# Fitting a nanobody to a nucleotidyltransferase domain

The starting design is a 125-residue nanobody whose three binding loops, CDR1 to CDR3, lie along a helix of its target, a polymerase beta nucleotidyltransferase domain-containing protein from the Terrabacteria group. All structures and binding outcomes here are computed predictions, not measurements.

Target sequence: MNTPITDPIQARRALLEAELARYVELLREHYHPEQIILFGSLAEGKIHEWSDIDLLIVKDTDQRYLDRIREVLLLLHPRLGVDIVVYTPREFATMKESNLMVQEEIIAKGKVLYERS

Starting design: QVQLVESGGGLVQAGGSLRLSCAASGFTSNTYIMAWFRRAPGKEREFVAAISALLDSEYYADSVKGRFTISRDHAKNTVSLQMNSLRPEDTAVYYCAAASVASPYFDPAEAYDYWGQGTRVTVSA

The predicted pose of the binder on its target:
Amino acid sequence: MNTPITDPIQARRALLEAELARYVELLREHYHPEQIILFGSLAEGKIHEWSDIDLLIVKDTDQRYLDRIREVLLLLHPRLGVDIVVYTPREFATMKESNLMVQEEIIAKGKVLYERS
Amino acid sequence: QVQLVESGGGLVQAGGSLRLSCAASGFTSNTYIMAWFRRAPGKEREFVAAISALLDSEYYADSVKGRFTISRDHAKNTVSLQMNSLRPEDTAVYYCAAASVASPYFDPAEAYDYWGQGTRVTVSA
Repeated sequence: MNTPITDPIQARRALLEAELARYVELLREHYHPEQIILFGSLAEGKIHEWSDIDLLIVKDTDQRYLDRIREVLLLLHPRLGVDIVVYTPREFATMKESNLMVQEEIIAKGKVLYERS
Repeated sequence: QVQLVESGGGLVQAGGSLRLSCAASGFTSNTYIMAWFRRAPGKEREFVAAISALLDSEYYADSVKGRFTISRDHAKNTVSLQMNSLRPEDTAVYYCAAASVASPYFDPAEAYDYWGQGTRVTVSA
């Protein structure tokens, strides 16, 4: 008998977590962000067959927003669905004070995976 | 150097409980998976349980699900295996293992780079 992971939800979770770990290592090694925060269904433990990885990356950069997204996607080469948000520290500080989605989904429910000391 | 040291093995009667512990040191990041494998005399190593790198998700072999619980203490860099309702078939040397590269396949021994020396568990009838 092969693999002991026969539950489809557990199998999906394992795929998402392997991809997430790969992304965190690539970002730390090559992109050097200030913070990486997981949010959305995976952060809340609510895994479905269509679940994606939702990441907020805090990076000190002068790039335009879409260029940040392009650079990150080219680095990560995602194999699964991933939603990437990249804010500068100033933008993130502003969003923490003024944006309900950021407050409720990222600050309250998110999981900080990496933070530069 | 990465080191894994198991403890907590011993003799126990069927139906009893044991708690195994694995102390981990020498890792340079928090993105390592921890697992327990076991090897009964004359058999190959088999997967028992794993705990994921970032989210501490728990994965179990079907043969131990509901009886064994894996947990991690990040402050102490330890992983534990609580083994309840032990059976003579659980008799084996139990190994702690770790991997620095994530894989969605937690059950192959080849997925793990680092291994402890093992701790013996004997379950008498």

Numbering is sequential along each chain, and residues belong to the binder unless marked as the target's. Ser52, Ser57 and Tyr59 hydrogen-bond to target Glu17, and Thr31 to target Glu25. Leu54 and Leu55 cover a hydrophobic patch around target Leu20, while CDR3 stretches from target Ala18 to the target's N-terminal loop. Each mutant is compared with its parent, the best design so far.

## The middle of the target helix

How should Ser52Thr/Ala102Ile/Pro108Arg rank against the parent in binding?

Prediction: Above it, so this mutant becomes the parent. Thr52 keeps the hydrogen bond to target Glu17 and adds packing, while Ile102 extends from target Ala18 to Glu17. Position 108 makes no lasting contact before or after. Fuller packing plausibly helps, though no change is tested alone.

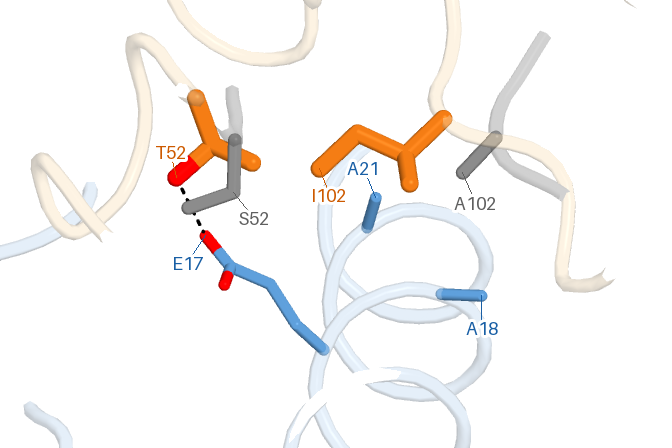
Ala102Ile and Ser52Thr beside target Glu17, Ala18 and Ala21, with old side chains gray, new ones orange and target residues blue. In every panel, a dashed line is a polar contact in that particular model; some don't hold up in repeat predictions, and the text doesn't count them.

## CDR1 and the neighbouring loops

Is complex formation favoured or disfavoured by Thr31Asn?

Prediction: Strongly disfavoured. Asparagine still hydrogen-bonds to target Glu25 and adds a bond to the backbone of target Ala21, but loses target Val24. Threonine's methyl group may suit that nonpolar spot better.

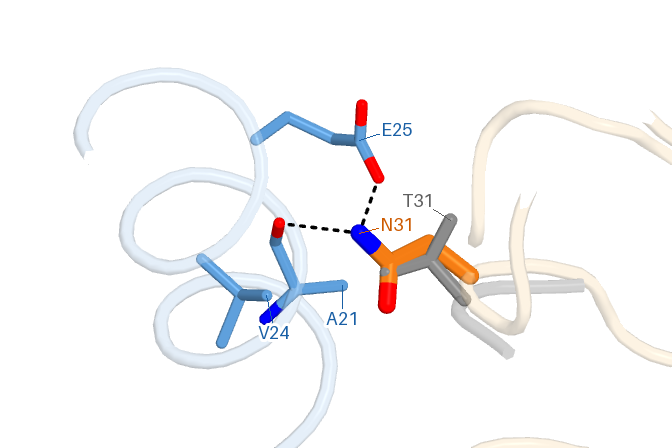
Thr31Asn beside target Ala21, Val24 and Glu25.

Does Thr31Arg tend to improve or spoil binding?

Prediction: It spoils it badly. Arginine forms a salt bridge with target Glu25, yet loses target Val24, and Ser29 and Asn30 lose their hydrogen bonds to the target. Complementary charge apparently cannot replace a compact fit.

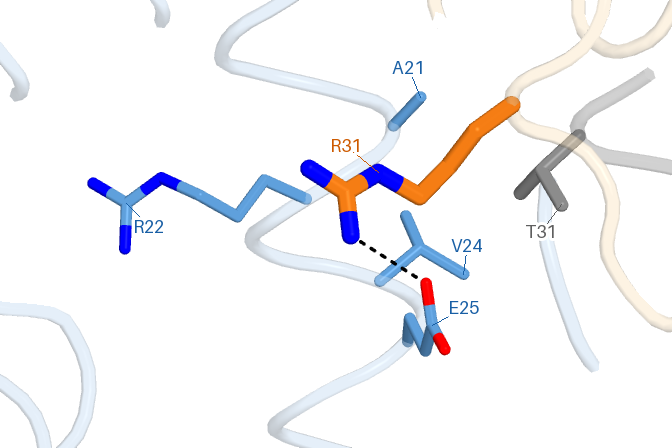
Thr31Arg beside target Ala21, Arg22, Val24 and Glu25.

With Asn30Tyr/Thr31Leu/Leu55Tyr, does the binder become less sticky?

Prediction: Yes, far less, and no reliable pose emerges. The changes remove side chains that hydrogen-bond to target Leu113 and Glu25, and put a ring where Leu55 fits among target leucines. Any of them could be responsible.

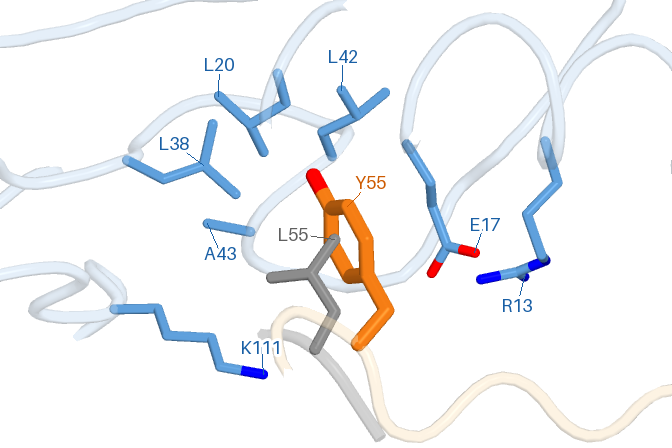
Leu55Tyr beside target Glu17, Leu20, Leu38 and Leu42.

Does Ser57Gln/Tyr59Glu represent an improvement in binding?

Prediction: No, a large regression, with the binder's placement uncertain. Both original side chains hydrogen-bond to target Glu17. Glutamate at 59 may repel that acid, and it lacks the ring that lies against target Gln10, Arg13 and Ala14.

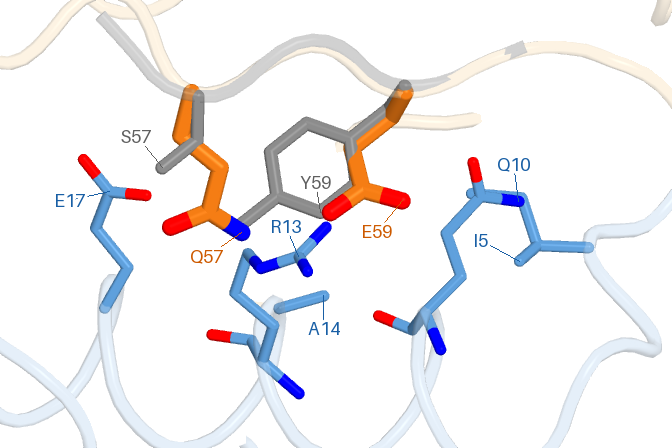
Tyr59Glu and Ser57Gln laid onto the parent's pose, near target Gln10, Arg13, Ala14 and Glu17.

Where should Ser29Gln/Asn30Ile/Val101Asp rank against the parent?

Prediction: Far below it. Gln29 loses the hydrogen bond to target Glu25, Ile30 trades the bond to target Leu113's backbone for packing against target Arg28, and Asp101 finds no stable partner. Tyr32 takes over several of Thr31's contacts, apparently without compensating.

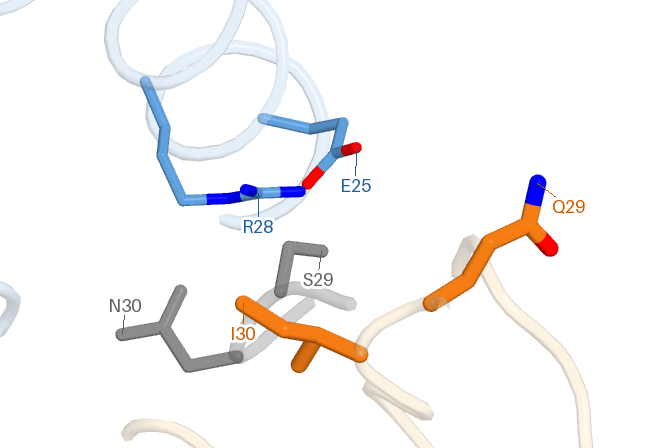
Asn30Ile and Ser29Gln near target Glu25 and Arg28, with the parent laid onto the new pose.

Does Ser29Lys/Ser103Gly favour or disfavour the complex?

Prediction: It strongly disfavours it. Lys29 only grazes target Glu25 and Glu29, losing serine's hydrogen bond, and Gly103 gives up a faint contact with target Ala18. The binder shifts, and Thr31 leaves target Ala21 and Val24.

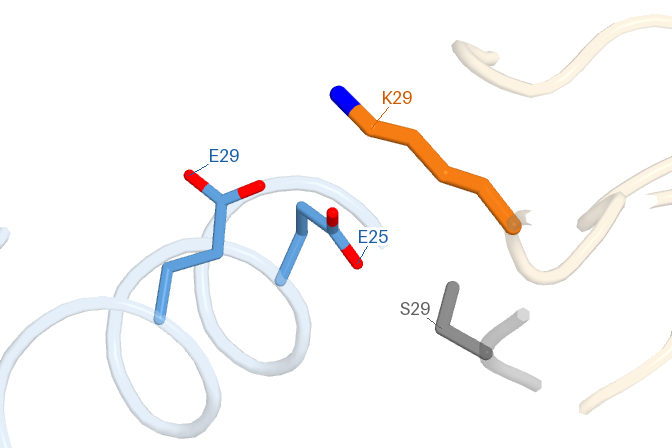
Ser29Lys near target Glu25 and Glu29, with the parent laid onto the new pose.

Is Met34Ile likely to improve or spoil binding?

Prediction: It improves it, and the change is carried forward. Neither side chain holds a contact with the target, although Asp62 gains a hydrogen bond to the backbone of target Thr6. The effect may be indirect, perhaps through support of the loops.

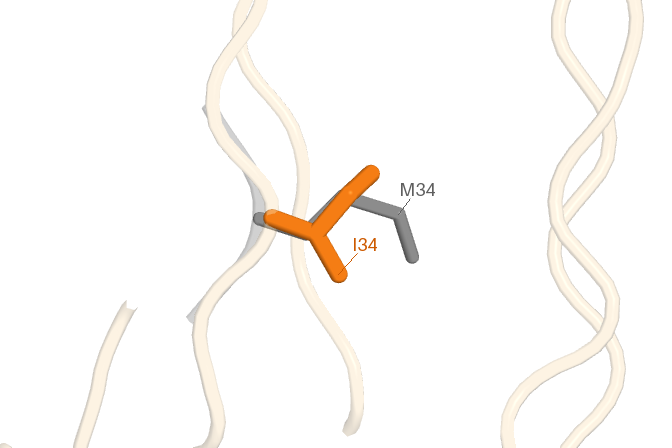
Met34Ile, with no target residue close enough to draw.

Does Thr31His/Ile102Leu make the binder less sticky?

Prediction: Yes, much less. His31 rests against target Glu25 without threonine's hydrogen bond or its contacts with target Ala21 and Val24. Leu102 also loses target Ala21. The result fits a preference for threonine at 31, though either change could contribute.

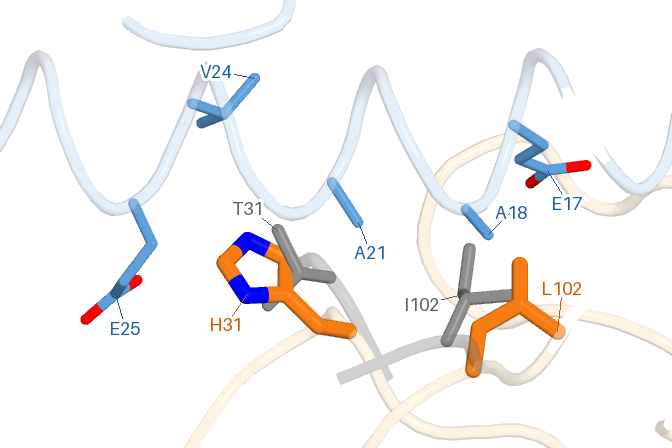
Thr31His and Ile102Leu beside target Glu17, Ala18, Ala21, Val24 and Glu25.

## CDR2 around target Glu17 and Leu20

Is Leu54Phe/Asp107Phe an improvement in binding?

Prediction: No, a regression. Phe54 adds contact with target Val24, and Phe107 with target Thr3. However, Thr31 loses that same valine, and the hydrogen bonds from Ser29 and Asn30 disappear. The ring at 54 may crowd CDR1.

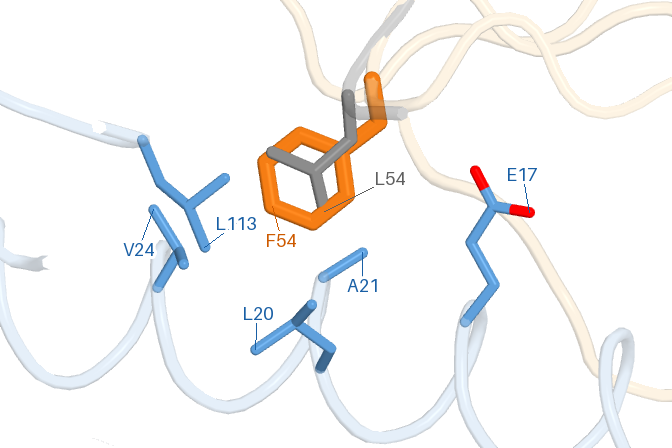
Leu54Phe beside target Leu20, Ala21, Val24 and Leu113.

How should Thr52Tyr rank against the parent?

Prediction: Below it. Tyrosine still touches target Glu17 but no longer hydrogen-bonds to it. Serine and threonine both make that bond, suggesting that the hydroxyl must sit close to the backbone.

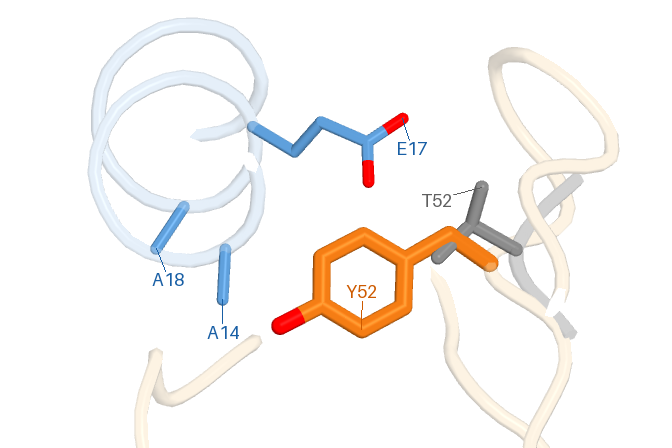
Thr52Tyr beside target Ala14, Glu17 and Ala18.

Is complex formation favoured or disfavoured by Leu54Gln/Val101Met?

Prediction: Disfavoured. Leu54 touches target Leu20, Ala21 and Leu113, whereas glutamine keeps only the first. Met101 adds contact with target Glu25, which may not offset placing a polar amide on a hydrophobic patch.

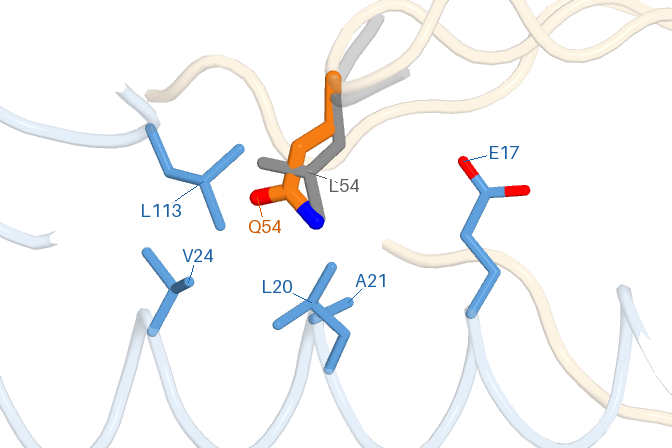
Leu54Gln beside target Leu20, Ala21 and Leu113.

Does Leu54Ile tend to improve or spoil binding?

Prediction: It spoils it severely. Isoleucine loses target Ala21, and the binder moves, forming new hydrogen bonds that include one from Ile54's backbone to target Lys111. These side chains are isomers, so where they branch seems to matter.

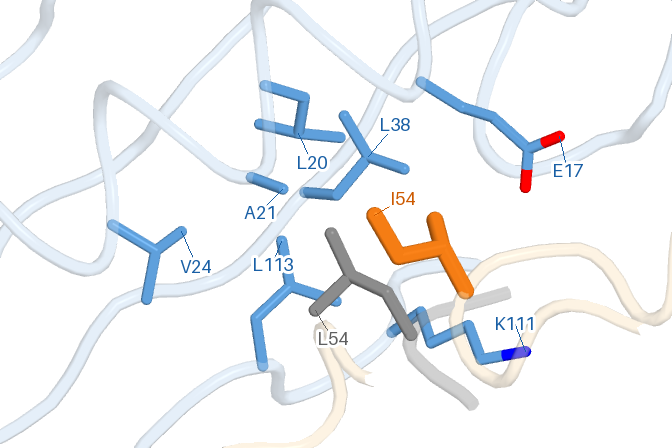
Leu54Ile beside target Leu20, Ala21, Lys111 and Leu113.

## CDR2, CDR3 and the target's N-terminal region

With Ser57Tyr/Val101Met/Ser103Trp, is the binder less sticky?

Prediction: Yes, far less, and it cannot be placed with confidence. Larger side chains replace small ones facing target Glu17, Ala21 and Ala18, respectively. Crowding and loss of Ser57's hydrogen bond are plausible causes.

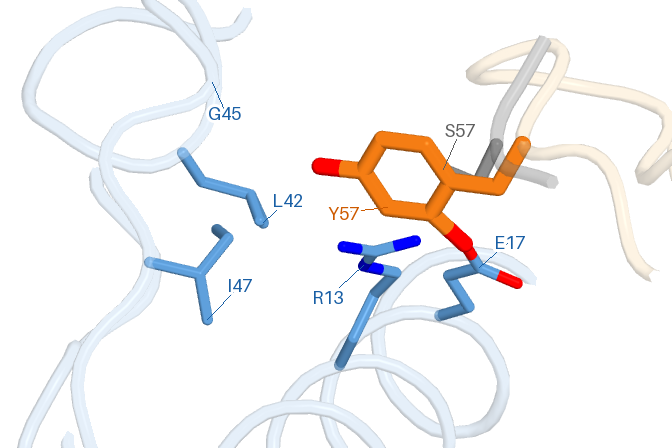
Ser57Tyr beside target Arg13, Glu17 and Leu42.

Does Thr52Tyr/Asp107Met improve binding?

Prediction: No, it is a large regression. Tyr52 again lacks the hydrogen bond to target Glu17. Met107 adds contact with target Ile5, but Leu54 and Leu55 each lose some packing. Thr52Tyr alone costs less, suggesting that methionine adds to the harm in this pairing.

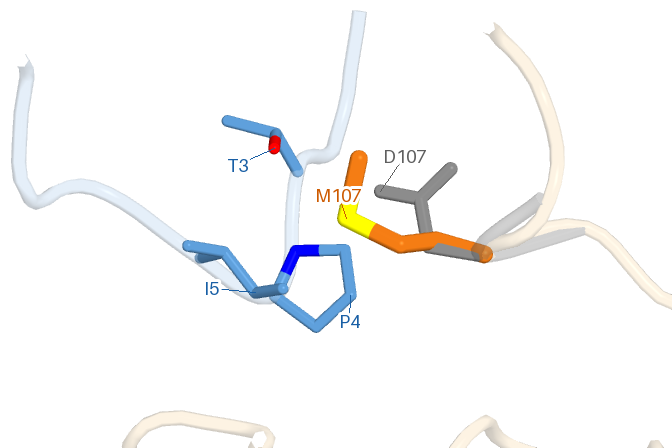
Asp107Met beside target Thr3, Pro4 and Ile5.

Where should Ser57Trp/Tyr59Gly/Phe106Met rank against the parent?

Prediction: Far below it, without a trustworthy pose. Two hydrogen-bond partners of target Glu17 are replaced, and the rings at 59 and 106 that cover target Ala14 are gone. Their separate effects cannot be told apart.

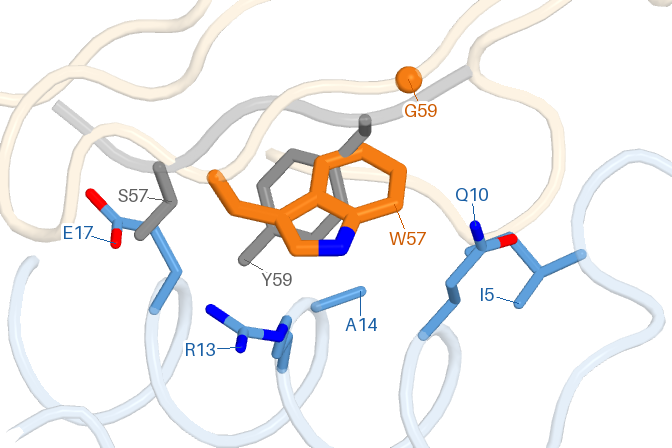
Tyr59Gly and Ser57Trp beside target Gln10, Arg13, Ala14 and Glu17.

Does Val101Leu/Phe106Pro favour or disfavour the complex?

Prediction: It favours it, and both changes are kept. Leu101 retains contact with target Ala21, and Pro106 with target Ile5 and Ala14. Tyr59 and Asp107 gain packing against target Ile5, and Pro104 against target Leu15, although Tyr59 loses its bond to target Glu17. Proline may stiffen CDR3 usefully, but neither change can be credited alone.

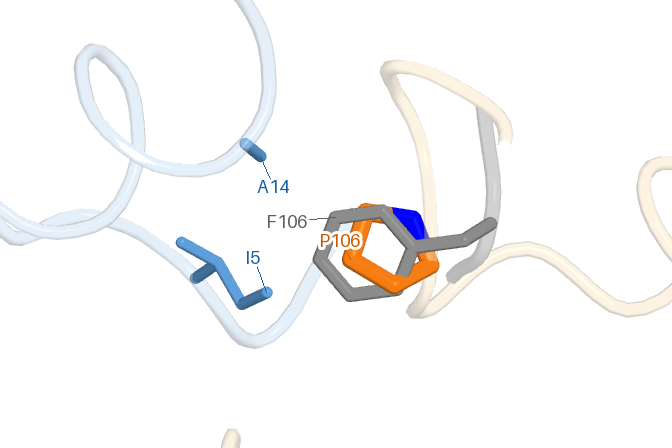
Phe106Pro beside target Ile5 and Ala14.

## The whole interface

The best design combines Met34Ile/Ser52Thr/Val101Leu/Ala102Ile/Phe106Pro/Pro108Arg. Its predicted binding is far better than the starting design's, and its interface is modelled with confidence.

Final design: QVQLVESGGGLVQAGGSLRLSCAASGFTSNTYIIAWFRRAPGKEREFVAAITALLDSEYYADSVKGRFTISRDHAKNTVSLQMNSLRPEDTAVYYCAAASLISPYPDRAEAYDYWGQGTRVTVSA

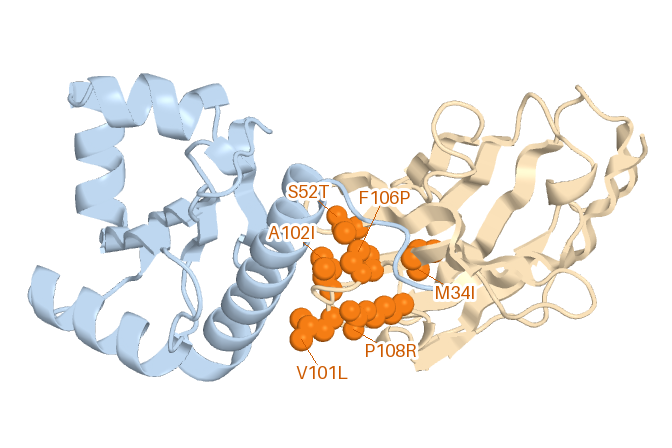
The final complex, with the target pale blue, the binder pale orange and side chains that differ from the start as orange spheres.

The predictions favour small hydroxyl side chains at the target's two glutamates: Ser29 and Thr31 for target Glu25, and Thr52 and Ser57 for target Glu17. Nearby, Asn30 hydrogen-bonds to the target's backbone. They also favour leucines at 54 and 55 on the hydrophobic patch, Tyr59 over target Arg13 and Ala14, and nonpolar CDR3 residues at 101, 102, 104 and 106, with Asp107 against the target's N-terminal loop.

They argue against larger replacements for Thr31, tyrosine at 52 and even a change of branching at 54. Mutants that enlarge Ser29 or Ser57 also fare poorly, though always alongside other changes. In these models, extra packing tends to pay when the CDR1 hydrogen bonds survive and both CDR2 leucines stay on their patch.